# Side-chain recognition between a minibinder and a bacterial tRNA-specific adenosine deaminase

The target is a bacterial tRNA-specific adenosine deaminase.

Target sequence: MSFAIPEPPGLSHEYWMSQAMTLAAAAGEFGEVPVGAVIVDSQGQVVSTGANRRQRDNDPTAHAEIIALRQAGQILGTWYLTECTLYVTLEPCPMCTGAILQARIKTLIYGTTDPKAGAMGTVINIPTSPAAFHRLEVIGGVLGEDCRAQLQGWFREHRQRAKEKFPQE

Starting binder sequence: MSRAEELFERLFEVVADFIRLMPRERRRQFANEQIEEAEAQYGEDNPDLVRRFKRRIREALAAQ

Modelled complex:
């Protein structure tokens, strides 16, 4: 690209992560762990979205990232997403990191770390491992505190609902 | 405004922005997927809100 049209104002990493957070909020309101994702192409245009829907689909693999990647393949007519950036509110787990690598995503941008399963450097670092056959740029912490608060708030509320349904002695 | 009404309004704003931010050939499929998702996820519990959401998305698509 020898010359690019300037991107419109307000289309920062924070803008895209904020939109992913709204998708996450919708999933959370209706019983899913609130994780949201957006895929954007090299022209700054939206390709696809995803949000957790494991409960809706009875599908343990229906993470936000997987939903967004599958939709992107359908919309673009290719599995090869080399010029795309994926925004996700929570650091990808090993399954999703593998899928992101298989899709040849150029840049992965995440909000908050996952202390249980984060595979972009928190628990394990798959992108820098010998298993990473594709170079993935990784940026974390975009709206990280907001993403963490959203997720922690949802789990706190969900714990209270579980206690009301199955009281402890 | 109810909590569900606020959520649908925010979600519509994201979808409308994304329709503007994608090339025309992607817009119809994306809009249709959002409509199907809303019906599948929310249609039984919030039929009037889903009906309004679907209508507004179709209007946003037609305005492009």
């Amino acid at each position: 690209m020898s010359f690019a049209i300037p991107e419109p104002p307000g289309l920062s990493h924070e803008y895209w992560m904020s939109q992913a957070m709204t998708l996450a909020a919708a999933a959370g309101e209706f019983g899913e762990v609130p994780v949201g994702a957006v895929i954007v192409d090299s022209q700054g245009q939206v390709v696809s979205t995803g949000a957790n829907r494991r409960q809706r689909d009875n599908d343990p693999t229906a993470h936000a990232e997987i939903i967004a990647l599958r939709q992107a393949g359908q919309i673009l007519g290719t599995w090869y997403l080399t010029e795309c950036t994926l925004y996700v509110t929570l650091e990808p787990c090993p399954m999703c990191t593998g899928a992101i690598l298989q899709a040849r995503i150029k840049t992965l941008i995440y909000g908050t770390t996952d202390p249980k399963a984060g595979a972009m450097g928190t628990v394990i670092n798959i992108p820098t491992s010998p298993a990473a056959f594709h170079r993935l740029e990784v940026i974390g912490g975009v709206l990280g505190e907001d993403c963490r608060a959203q997720l922690q708030g949802w789990f706190r509320e969900h714990r209270q609902r579980a206690k009301e349904k199955f009281p402890q002695e | 405004m109810s909590r569900a009404e606020e959520l649908f309004e925010r979600l519509f704003e994201v979808v409308a922005d994304f329709i503007r931010l994608m090339p025309r050939e992607r817009r119809r499929q994306f809009a249709n997927e959002q409509i199907e998702e809303a019906e599948a996820q929310y249609g039984e519990d919030n039929p009037d809100l889903v009906r309004r959401f679907k209508r507004r998305i179709r209007e946003a698509l037609a305005a492009q």

All structures and binding effects here are model predictions, and experiments might show otherwise.

## Design 1: Q41M

When Q41M is introduced into the starting binder, predicted binding improves. Q41, in the binder's second helix, rests against target R56, whereas methionine reaches both R53 and R56. Its flexible, nonpolar side chain probably suits the hydrocarbon stems of these arginines. This design becomes the baseline, the best binder so far, on which the next mutation is made and judged.

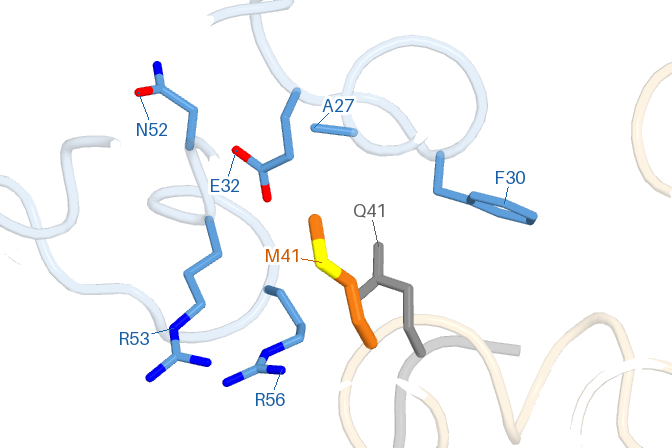
Q41M, with the old side chain in gray, the new one in orange and target residues, including F30, R53 and R56, in blue. In every panel, a dashed line is a polar contact in that particular model; the description keeps to bonds found in a majority of the models.

## Design 2: F30N

Predicted affinity following F30N falls sharply from the baseline. The binder's F30, in the second helix, lies against target T49 and I75, while asparagine only grazes target Q71. A small polar amide seems unable to cover the surface that the ring buries. Phenylalanine stays.

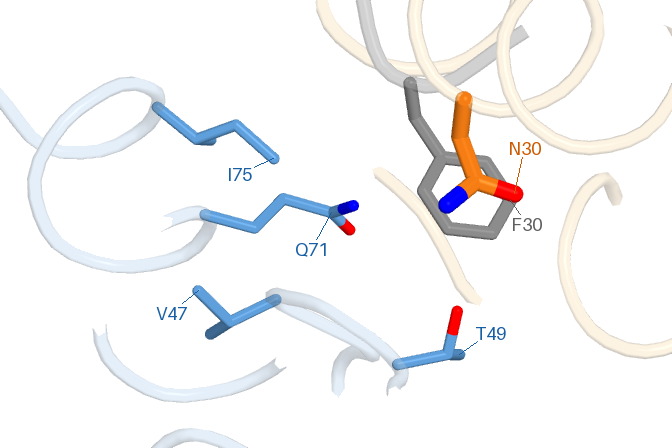
Binder mutation F30N beside target V47, T49, Q71 and I75.

## Design 3: R26Y

Swapping in R26Y is expected to leave a weaker binder. From the second helix, R26 forms a salt bridge with target D41, hydrogen bonds to the backbone of target V46 and touches target I75. Tyrosine keeps I75 and adds neighboring L76 but loses the polar interactions, and binder E33 no longer rests on target Q71. A rigid ring may fit poorly where a flexible polar chain lay. The baseline is unchanged.

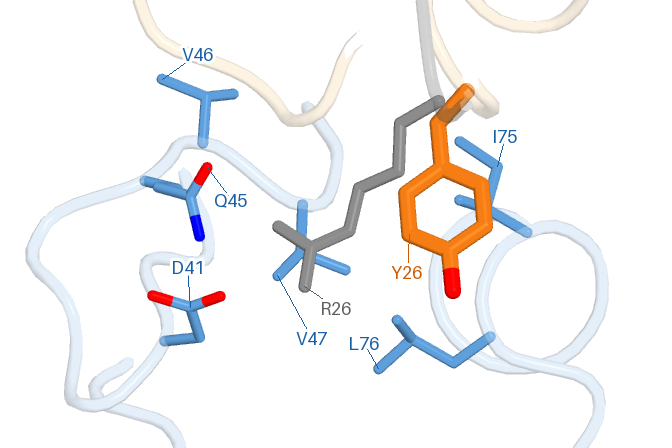
R26Y with target D41, V46, I75 and L76.

## Design 4: R10S

R10S makes no appreciable difference to predicted binding. In the baseline, R10 of the first helix only brushes target T22 and A25, and serine remains in faint contact with T22. The long side chain apparently contributes little. The mutation is not carried forward.

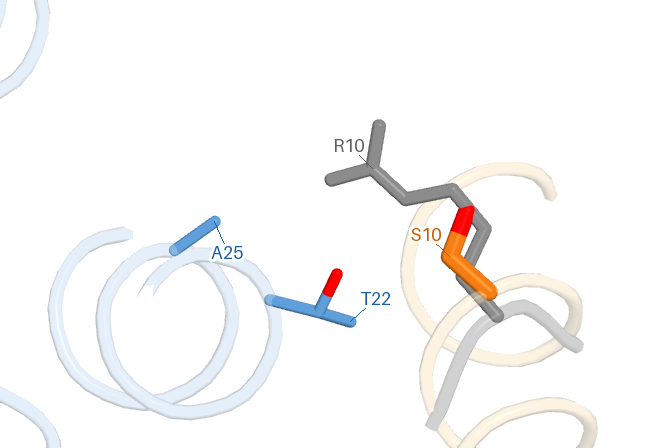
R10S near target T22 and A25.

## Design 5: R26Q

When R26Q enters the baseline, modelled binding is essentially unchanged. Glutamine still meets target I75 but gives up the salt bridge to target D41 and the hydrogen bond to the V46 backbone. These bonds therefore look dispensable, and their loss alone is unlikely to explain the tyrosine result, which may owe more to shape. Arginine is retained.

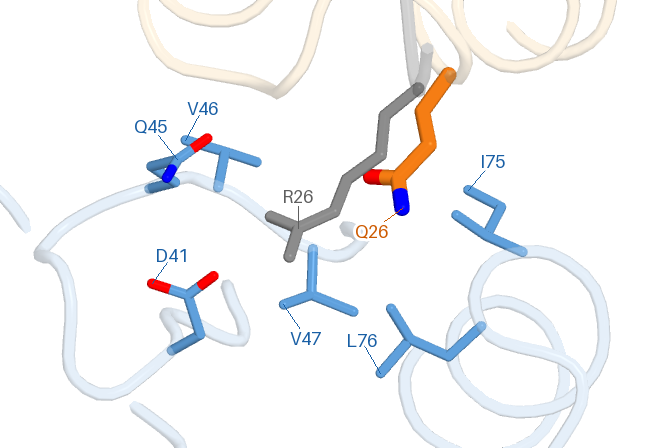
R26Q with target D41, V46 and I75.

## Design 6: Q29G

Computed affinity after Q29G decreases relative to the baseline. Q29, in the second helix, leans on target I75, whereas glycine has no lasting contact. Elsewhere, binder L21 loses its contact with target L11 and its backbone hydrogen bond to target V46, although the backbone of binder A40 gains a hydrogen bond to target R56. Glycine favors helices poorly, so the cost may come from loosening the binder itself. The mutation is dropped.

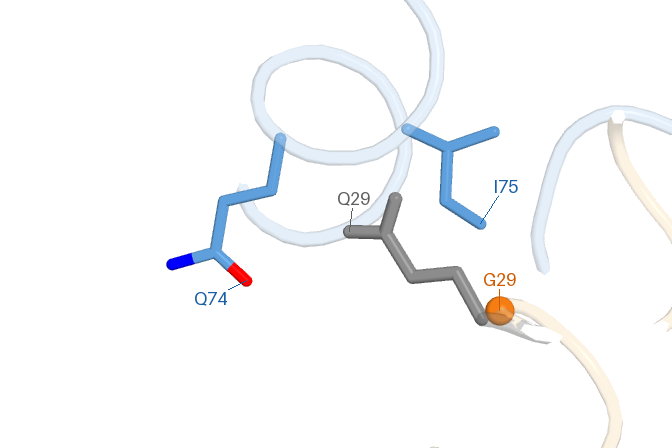
Q29G opposite target Q74 and I75.

## Design 7: L21V

Substituting L21V is predicted to give a weaker binder. L21, at the end of the first helix, nestles against target L11 and Y15 and shares a backbone hydrogen bond with target V46. Valine loses these and merely skims target Q45, probably because it is too short to reach the hydrophobic patch. New contacts from binder A4, R10 and R26 to target F30, T22 and L76, respectively, do not make up the loss. Leucine stays.

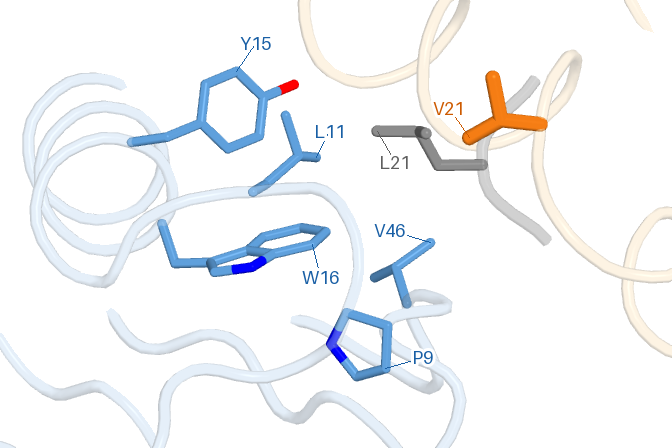
L21V among target L11, Y15, W16 and V46.

## Design 8: L7I

L7I leaves computed binding about the same. L7, in the first helix, sits against target A25 and E29, and isoleucine keeps both while adding A26. This part of the target helix seems to accept either isomer, and the extra contact brings no evident benefit. The baseline keeps leucine.

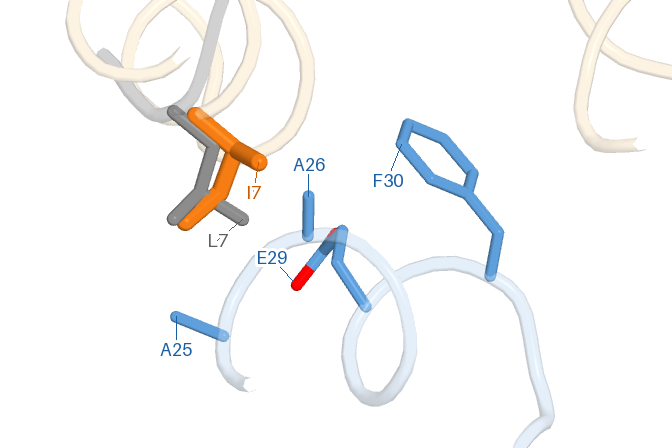
L7I against target A25, A26 and E29.

## Design 9: D17T

When D17T is introduced, predicted binding weakens. Aspartate and threonine alike make only glancing contact with target Y15, so the contacts do not explain the result. Loss of the charge, or a β-branched residue within the first helix, might be responsible. Aspartate is kept.

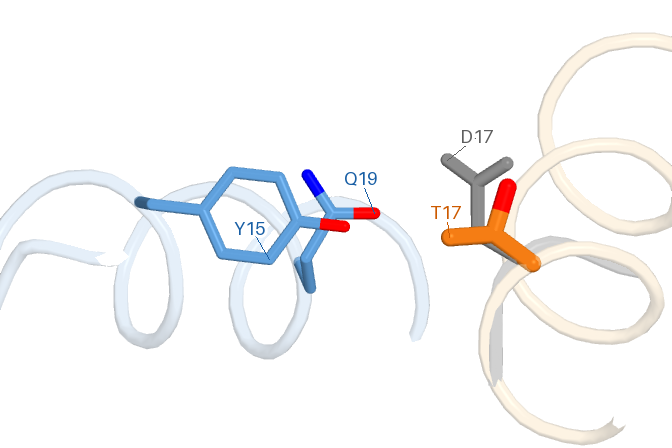
D17T near target Y15 and Q19.

## Design 10: Y42M

Modelled affinity following Y42M increases over the baseline. Y42, in the second helix, touches target A26 and F30, while methionine touches only F30. Binder M41 now also reaches that ring, and binder D17 gains a hydrogen bond to target Y15. Meanwhile, binder Q29 parts from target I75, and binder N46 from target F30. Removing the bulky tyrosine may let the helix settle more comfortably around the target's phenylalanine. Q41M + Y42M becomes the baseline.

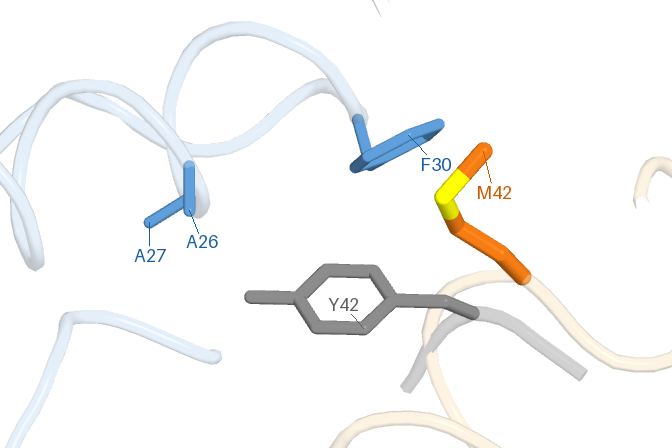
Y42M with target A26, A27 and F30.

## Design 11: E33F

Swapping in E33F is expected to leave an about equally good binder. E33, in the second helix, lies along target Q71 and hydrogen bonds to it. Phenylalanine exchanges that bond for broader contact with target Q71, Q74 and I75. Binder Q29 and F30 also gain contact with I75, but binder D17 loses its hydrogen bond to target Y15, and binder L21 leaves target L11 and Y15. Gains and losses plausibly cancel, and the mutation is not adopted.

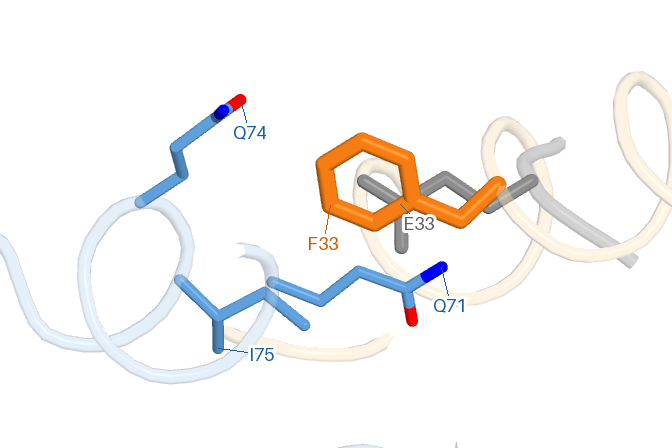
E33F beside target Q71, Q74 and I75.

## Design 12: F30L

F30L makes predicted binding much weaker. The binder's phenylalanine rests on target T49, whereas leucine scarcely reaches T49 or Q71, and renewed contact between binder Q29 and target I75 does not rescue it. Together with F30N, this suggests that hydrophobicity is not enough and that the site needs the ring's reach or flat face. The baseline stands.

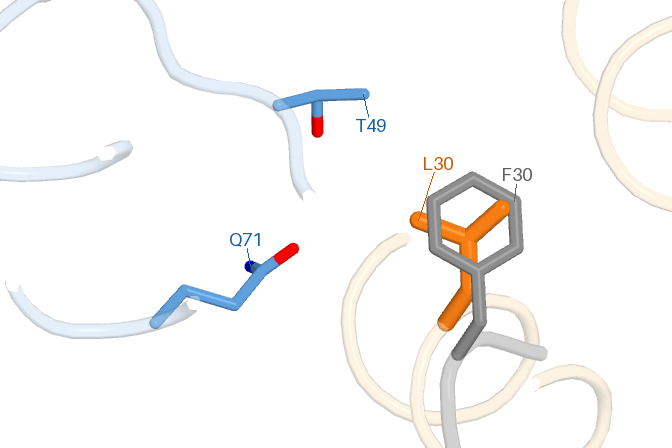
Binder mutation F30L with target T49 and Q71.

## Design 13: F18Y

When F18Y is placed in the baseline, computed binding is greatly weakened. F18, in the first helix, occupies a pocket formed by target W16, Q19, V38, V46 and T49. Tyrosine gains a hydrogen bond to Q19 but loses V38. Along the same helix, binder V14 and L21 lose contact with target T22 and L11, respectively, and D17 loses its bond to target Y15. The pocket probably cannot house the hydroxyl without disturbing the fit nearby. The mutation is discarded.

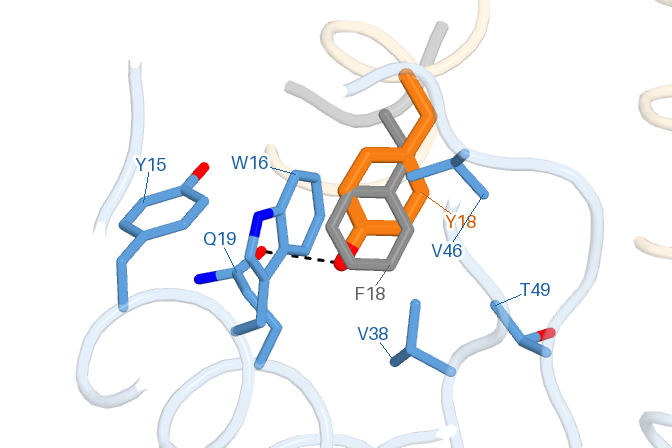
F18Y among target W16, Q19, V38, V46 and T49.

## Design 14: E33V

Predicted affinity after E33V drops below the baseline. Valine still touches target Q71 but cannot hydrogen bond to it, and the bond from binder D17 to target Y15 also disappears. Phenylalanine loses the same bonds yet spreads onto target Q74 and I75, a compensation that valine is presumably too small to offer. Glutamate stays.

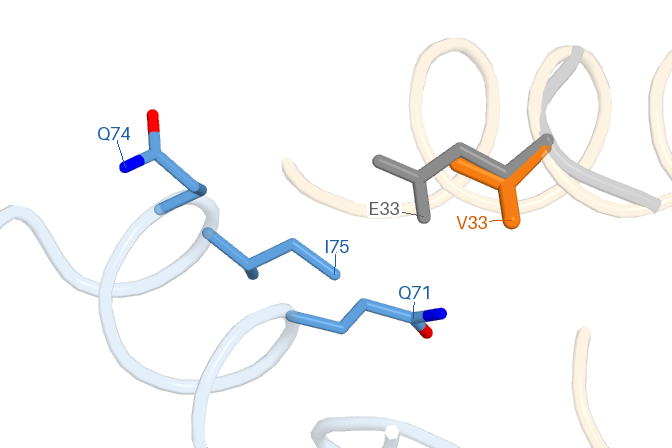
E33V beside target Q71, Q74 and I75.

## Design 15: R3S

Substituting R3S is predicted to give a binder of similar strength. R3, early in the first helix, forms salt bridges with target E29 and E157 but also lies near the positive charge of target R161. Serine makes no persistent contact, while binder F8 picks up target E29. Exposed salt bridges often yield little net energy, and repulsion may offset these further. The baseline keeps arginine.

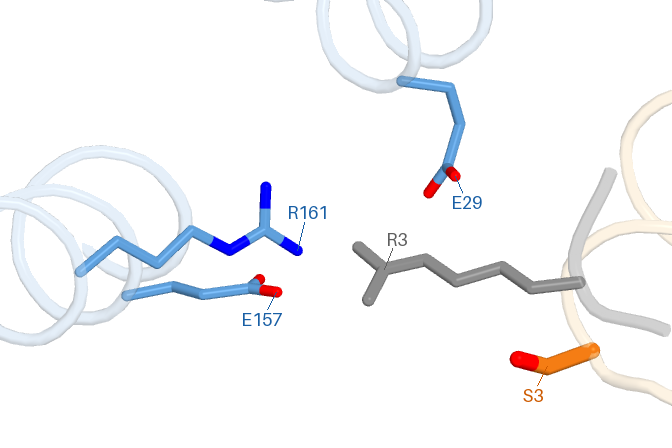
R3S with target E29, E157 and R161.

## Design 16: R20L

R20L makes modelled binding essentially no different. Neither residue at this first-helix position holds a contact with the target, which probably explains the tolerance. The hydrogen bond from binder D17 to target Y15 vanishes without evident cost, as it does with R3S, suggesting that it matters little. The mutation is not kept.

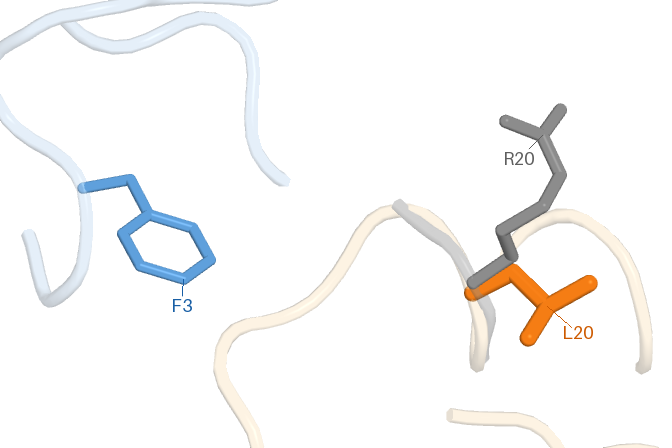
R20L with target F3.

## Design 17: M42V

When M42V is introduced into the baseline, predicted binding improves. Valine meets target F30 just as methionine does, so the contacts offer no explanation. The progression from tyrosine to methionine to valine suggests that a compact nonpolar group fits best beside this ring. Valine is carried forward.

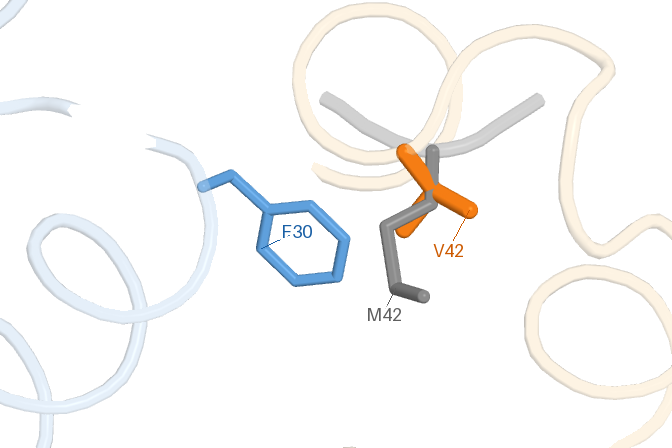
M42V against target F30.

## Design 18: F18L

Computed affinity following F18L decreases from the new baseline. Leucine keeps target W16 and V46 but loses Q19, V38 and T49, and binder D17 no longer bonds to target Y15. Leucine appears to underfill the pocket, a milder fault than bringing a hydroxyl into it. Phenylalanine is retained.

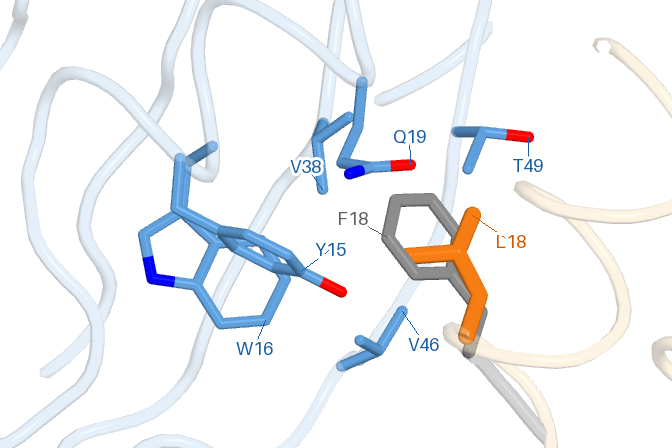
F18L among target W16, Q19, V38, V46 and T49.

## The final binder

The best overall is design 17, which carries Q41M + Y42V relative to the start. It is predicted to bind far better than the starting binder, and its interface is modelled with confidence.

Final binder sequence: MSRAEELFERLFEVVADFIRLMPRERRRQFANEQIEEAEAMVGEDNPDLVRRFKRRIREALAAQ

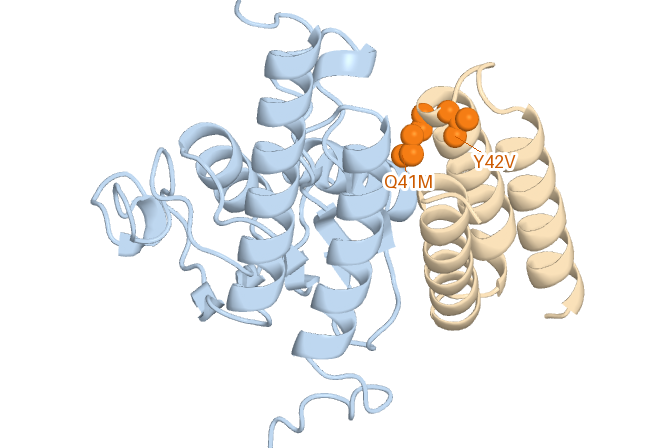
The final complex, with the target in pale blue, the binder in pale orange and the side chains of Q41M + Y42V as orange spheres.

## What this target wants from a binder

The predictions favor a phenylalanine anchor on each of the two contacting helices: binder F18 in the pocket lined by target W16, Q19, V38, V46 and T49, and binder F30 over target T49. Binder L21 supports them by reaching target L11 and Y15. Around the target's own F30, the preference is for nonpolar side chains, with flexible methionine at binder position 41 and compact valine at 42.

Other binder positions allow more choice. Position 26 accepts arginine or glutamine, position 33 a hydrogen-bonding glutamate or a broad phenylalanine, and position 7 leucine or isoleucine. The arginines at 3, 10 and 20 can each be replaced with little predicted effect.

The predictions weigh most heavily against a hydroxyl on binder F18 and against smaller residues in place of binder F30. They also disfavor shrinking F18 or L21, tyrosine at 26, glycine at 29, and short β-branched residues at 17 and 33. On this surface, well-fitted nonpolar side chains appear to count for more than any single salt bridge examined.